# Nanobody variants against a DUF4314 domain-containing protein

Target, a DUF4314 domain-containing protein: MKQRIYIAYGSNMSKIQMARRCPDAVLAGTGRIRGYELLFKGSLTGCYATIEKKADAFVPVVFWRISSADERRLDAYEGFPRFYYKKEVEMETDDGTVCGLVYIMREDRRFGIPEDWYYQNMEQEYRKFGFDLSVLRAGLRHSRERMEGTRVRLIAMDDRQAPPRGTEGTVQFVDDAGTIHVQWDTGSSLGLVPGADEWEVIE

Starting nanobody, numbered sequentially along the chain: EVQLVESGGGLVQAGGSLRLFCAASGFLSRLDNMAWLRQAPGKRREWVALIQFDDVTFYADSVKDRFTISRDNAKNTVSLQMNSLKPEDTAIYFCARRTKFGRRLWGQGTQVTVSS

Every structure and outcome here comes from a prediction model, and none is a laboratory measurement.

## CDR3 and binder position 58

The first variant has valine in place of binder Gly102, in CDR3. The starting design, which serves as the template, has no reliable docked position, so the glycine has no known partners. The replacement is predicted to be harmless, with no real gain. The complex remains uncertain and the template stays.

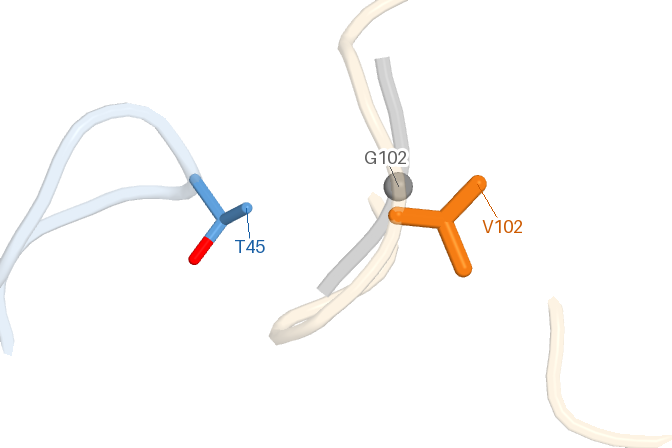
Valine in place of binder Gly102 with target Thr45, showing the old side chain in gray, the new one in orange and the target in blue. Only one of the repeated predictions is pictured each time, with dashes for its possible hydrogen bonds; the discussion ignores those that don't recur across predictions.

Tyrosine in place of binder Phe101 adds a hydroxyl to a ring whose contacts are likewise unknown. This is expected to reduce affinity. The variant does not dock convincingly either, so no contact explains the loss.

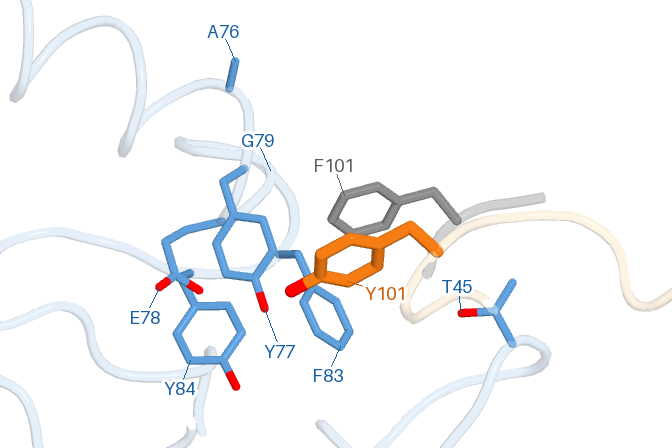
Tyrosine in place of binder Phe101, with target residues including Tyr77, Glu78 and Phe83.

In CDR2, serine in place of binder Phe58 removes another ring without assignable partners. The result is computed to be unfavorable. Losing a large nonpolar surface could matter, but the placement is still too uncertain to tell.

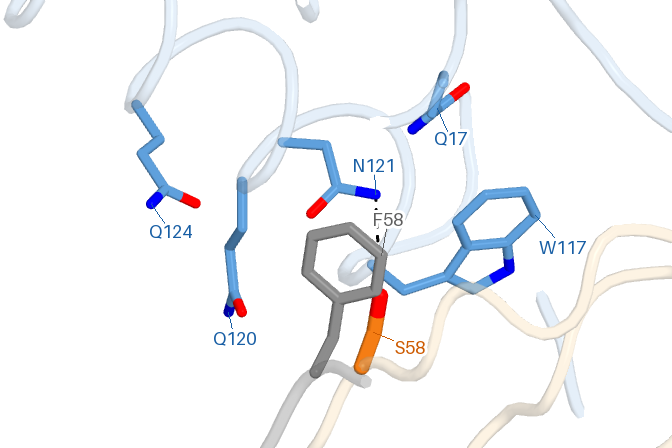
Serine in place of binder Phe58, with target Trp117, Gln120, Asn121 and Gln124.

Back in CDR3, histidine goes in place of binder Thr99, whose contacts are also undefined. The replacement is predicted to be helpful, and this variant becomes the template. The nanobody now has a credible pose, although His99 only grazes target Thr45. The benefit may be indirect, through the shape of the loop.

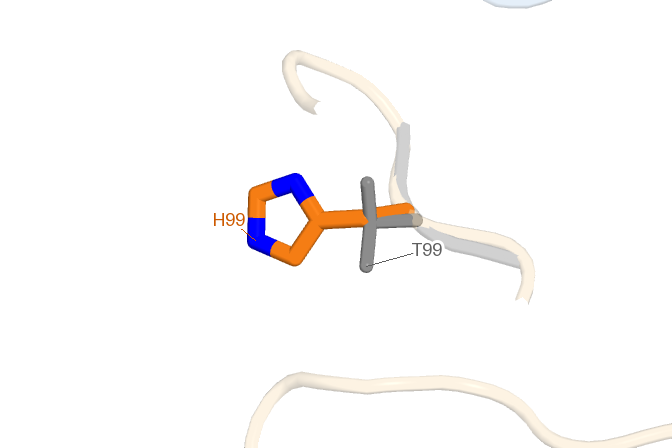
Histidine in place of binder Thr99, with no target residue near enough to show.

## Binder positions 54, 100 and 102

The next variant has tyrosine in place of binder Asp54, a CDR2 residue that rests against target Arg20 and hydrogen-bonds to it through the backbone. The model expects reduced affinity. The pose becomes uncertain again, perhaps because a bulky neutral ring suits an arginine-bearing surface less well than an acid does.

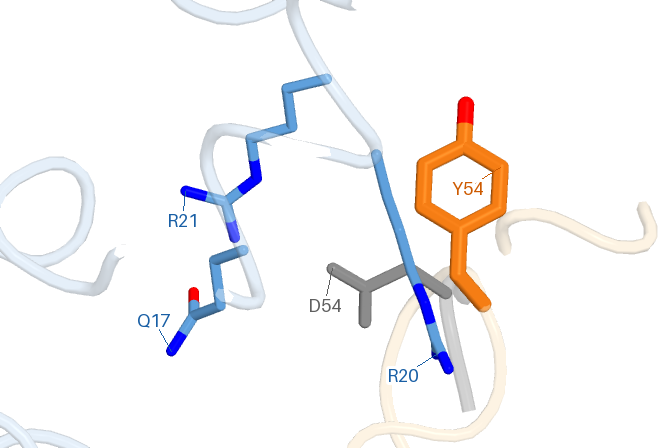
Tyrosine in place of binder Asp54, overlaid on the template's pose, with target Gln17, Arg20 and Arg21.

Leucine in place of binder Lys100 alters a CDR3 residue that forms a salt bridge with target Glu78, lies against target Tyr48 and makes a backbone hydrogen bond to target Thr45. This is predicted to be very harmful, and no dependable pose remains. Leucine offers nonpolar surface but cannot pair with a carboxylate, which suggests that the positive charge anchors the loop.

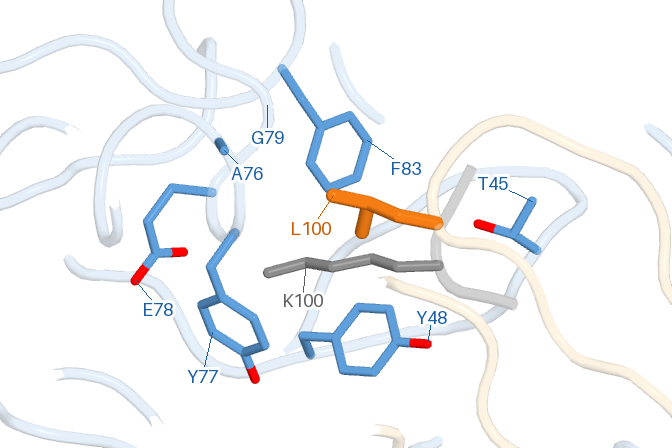
Leucine in place of binder Lys100, with target residues including Thr45, Tyr48 and Glu78.

Glutamate in place of binder Asp54 lengthens the acid that leans on, and backbone-bonds to, target Arg20. It is expected to enhance affinity and joins His99 in the template. Glu54 keeps both interactions and also packs against target Arg21, forming a salt bridge, while binder Phe53 gives up its contact with that arginine. The extra methylene probably makes the charge pairing easier.

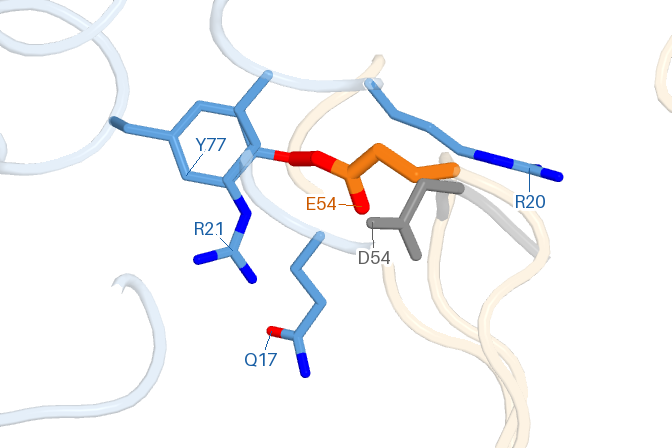
Glutamate in place of binder Asp54, with target Gln17, Arg20, Arg21 and Tyr77.

Valine in place of binder Gly102 returns on this template, where the glycine just brushes target Thr45. Here it is computed to be favorable and is carried forward. Valine touches Thr45 just as lightly, so contacts do not explain the gain. A side chain might restrain the flexible loop, an effect that could have been hidden while the pose was unsettled.

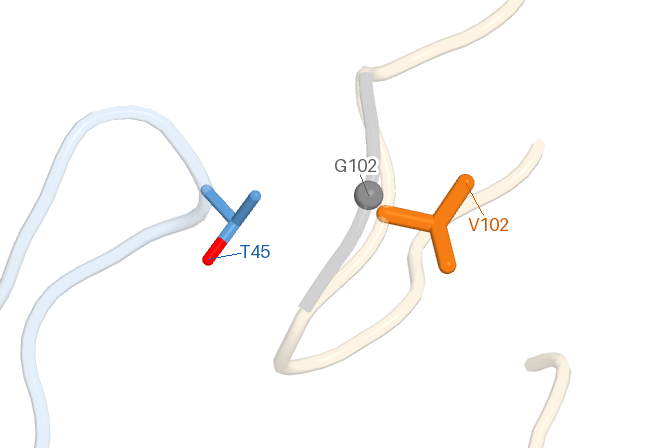
Valine in place of binder Gly102, with target Thr45.

## Nonpolar side chains of CDR2 and CDR3

Isoleucine in place of binder Leu50 reshapes a CDR2 side chain that packs against target Trp117. The replacement is predicted to be harmful. Ile50 still meets the tryptophan, but binder Gln52 loses its packing with target Gln17, binder Asp55 its salt bridge with target Arg20, and binder Arg98 its packing with target Glu115. Branching nearer the backbone may shift how the nanobody sits.

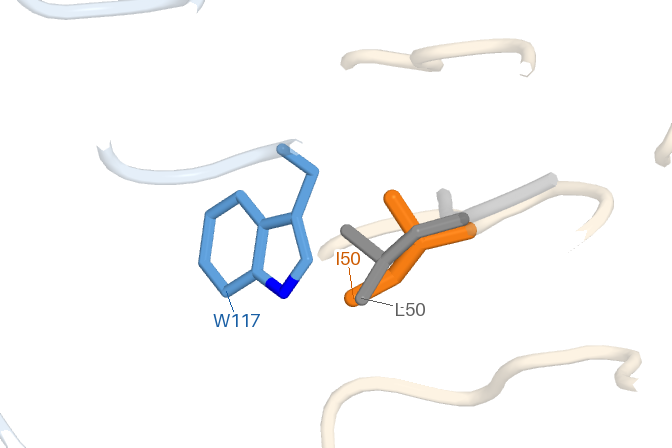
Isoleucine in place of binder Leu50, with target Trp117.

Another variant has isoleucine in place of binder Phe58, whose ring lies against target Trp117 and Asn121. Affinity is expected to fall. Isoleucine reaches Trp117 but not Asn121, and the salt bridge from binder Asp55 to target Arg20 disappears. Together with the serine result, this suggests that the target helix needs a broad ring to cover it.

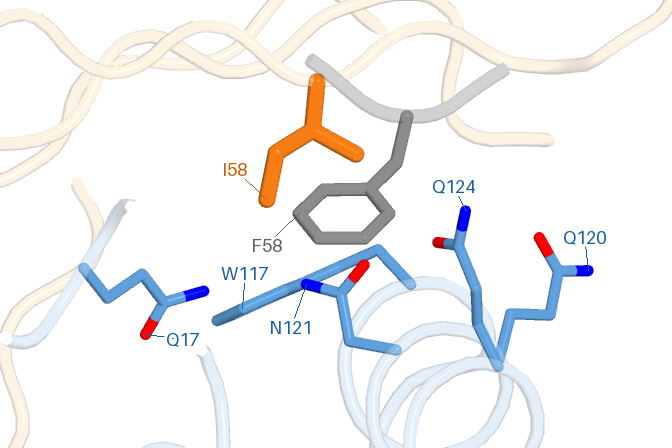
Isoleucine in place of binder Phe58, with target Trp117, Gln120, Asn121 and Gln124.

Glycine in place of binder Phe101 strips away a ring nestled against target Tyr77, Glu78, Gly79 and Phe83. The outcome is computed to be strongly unfavorable, and the model can no longer place the nanobody with confidence. The ring likely anchors CDR3 in this partly aromatic patch. The earlier tyrosine result hints that even an added hydroxyl is unwelcome.

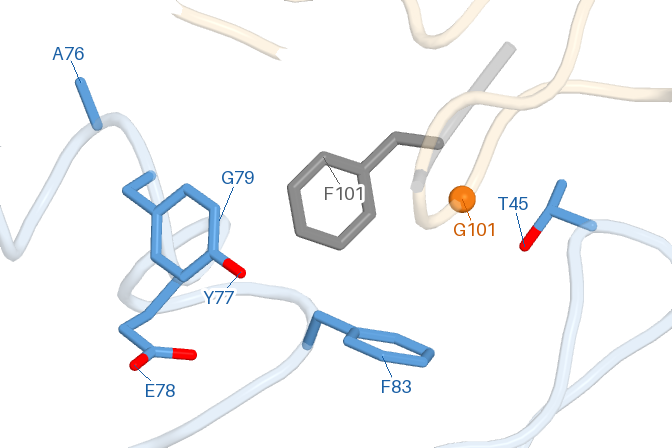
Glycine in place of binder Phe101, with target residues including Tyr77, Glu78, Gly79 and Phe83.

## CDR2 beside target Gln17, Arg20 and Arg21

Alanine goes in place of binder Glu54, which in this template packs against target Gln17, Arg20 and Arg21, with a backbone hydrogen bond to Arg20 and a salt bridge to Arg21. This variant is expected to have reduced affinity. Alanine keeps only the packing with Arg20. Binder Asp55 also loses its salt bridge to that arginine, and binder Arg44 leaves target Met157. Both charge and reach probably count here.

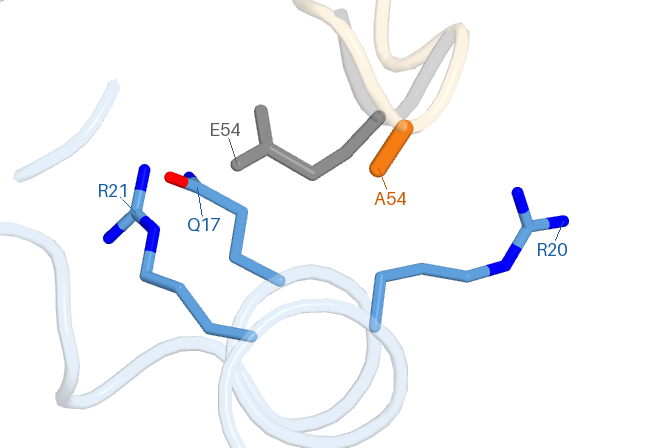
Alanine in place of binder Glu54, with target Gln17, Arg20 and Arg21.

Threonine in place of binder Gln52 shortens a side chain that packs against target Gln17 and hydrogen-bonds to it. The replacement is predicted to be very helpful, and the template now carries Thr52, Glu54, His99 and Val102. Thr52 merely skims target Trp117, while binder Leu37, in the framework, gains contact with target Ala196. The smaller residue may let the surfaces settle together better, so a hydrogen bond is not always worth keeping.

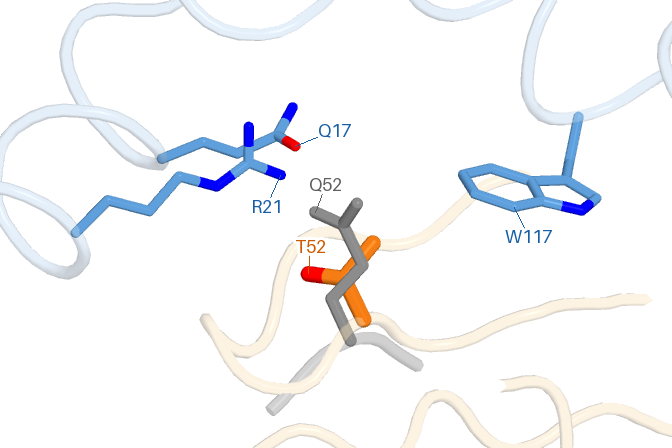
Threonine in place of binder Gln52, with target Gln17, Arg21 and Trp117.

## Positions across CDR3, CDR1 and CDR2

Glutamate in place of binder Lys100 reverses the charge of the residue that pairs with target Glu78 and contacts target Tyr48 and Thr45. A large reduction in affinity is expected. The pose is lost, plausibly because an acid now faces an acid. As with leucine, the results point to a need for positive charge.

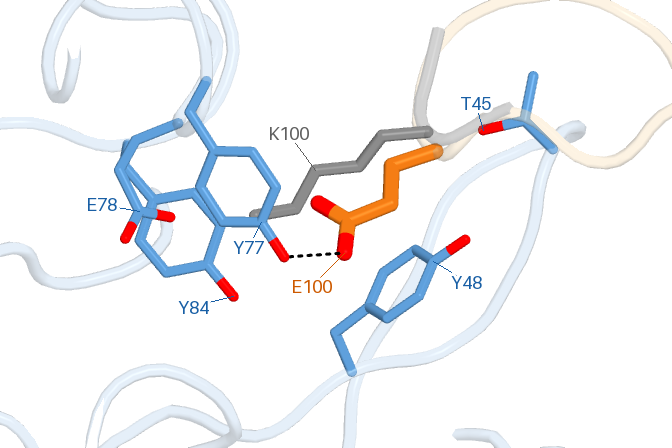
Glutamate in place of binder Lys100, with target residues including Thr45, Tyr48 and Glu78.

Alanine in place of binder Val102 trims a side chain in faint contact with target Thr45. This is computed to be neutral, and valine stays. The faint contact persists, though binder Leu37 slips off target Ala196. Valine's earlier advantage may come simply from replacing glycine.

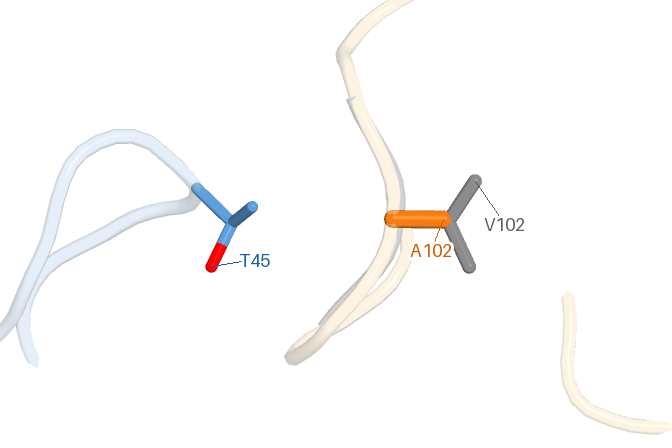
Alanine in place of binder Val102, with target Thr45.

In CDR1, threonine in place of binder Leu28 changes a residue with no persistent target contact. The replacement is predicted to be harmless, and the template is unchanged. Thr28 also stays clear of the target, which probably explains the tolerance. Elsewhere, binder Arg104 gains packing with target Gly195 and binder Leu37 loses target Ala196.

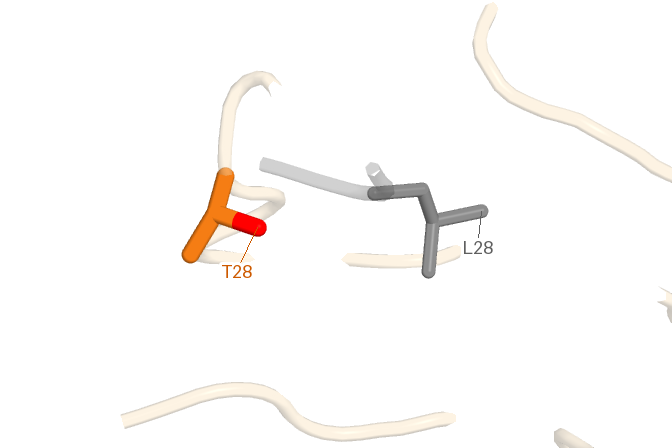
Threonine in place of binder Leu28, with the template overlaid on the variant's pose and no target residue near enough to show.

Aspartate in place of binder Glu54 shortens the acid that now packs against target Gln17 and Arg20 and forms a salt bridge with target Arg21. The change is computed to be unfavorable. Asp54 keeps these interactions and also packs against Arg21, so local contacts do not explain the result. Binder Leu37 loses target Ala196, but it did so in neutral variants too. The longer acid may simply make its salt bridge with less strain.

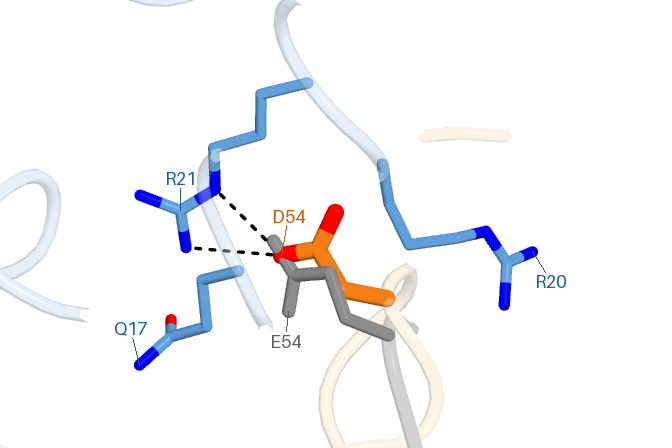
Aspartate in place of binder Glu54, with target Gln17, Arg20 and Arg21.

## What the target wants

The best design has threonine in place of Gln52, glutamate in place of Asp54, histidine in place of Thr99 and valine in place of Gly102. It has a confidently modelled interface and is expected to have much higher affinity than the start.

Final nanobody: EVQLVESGGGLVQAGGSLRLFCAASGFLSRLDNMAWLRQAPGKRREWVALITFEDVTFYADSVKDRFTISRDNAKNTVSLQMNSLKPEDTAIYFCARRHKFVRRLWGQGTQVTVSS

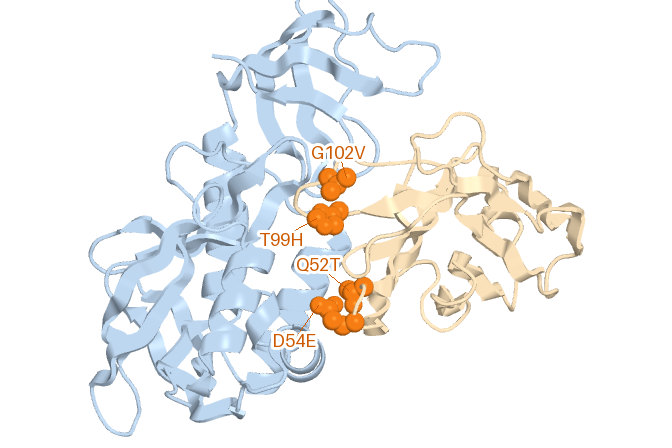
The whole final complex, with the target in pale blue, the binder in pale orange and the side chains that differ from the start as orange spheres.

In CDR3, the predictions favor a positive charge at binder position 100, facing target Glu78, and phenylalanine at 101, against target Glu78, Gly79 and Phe83. They also favor histidine over threonine at 99 and valine or alanine at 102, although these positions hardly touch the target.

In CDR2, they favor binder Leu50 and Phe58 against target Trp117, a compact threonine at 52, and glutamate at 54 for target Arg21, beside binder Asp55 paired with target Arg20.

The modelled interface also includes charge pairs that no variant tests directly. Binder Arg98 and Arg104 meet target Glu115, framework Arg44 meets target Asp159 and Asp197, and framework Arg45 meets target Asp158. Binder Trp47 and Trp106 add packing against target Trp117 and Ala196, respectively.

The predictions argue most strongly against losing the positive charge at binder position 100 or the ring at 101. They also disfavor tyrosine at 101, isoleucine at 50, serine or isoleucine at 58, and a shorter or uncharged side chain at 54.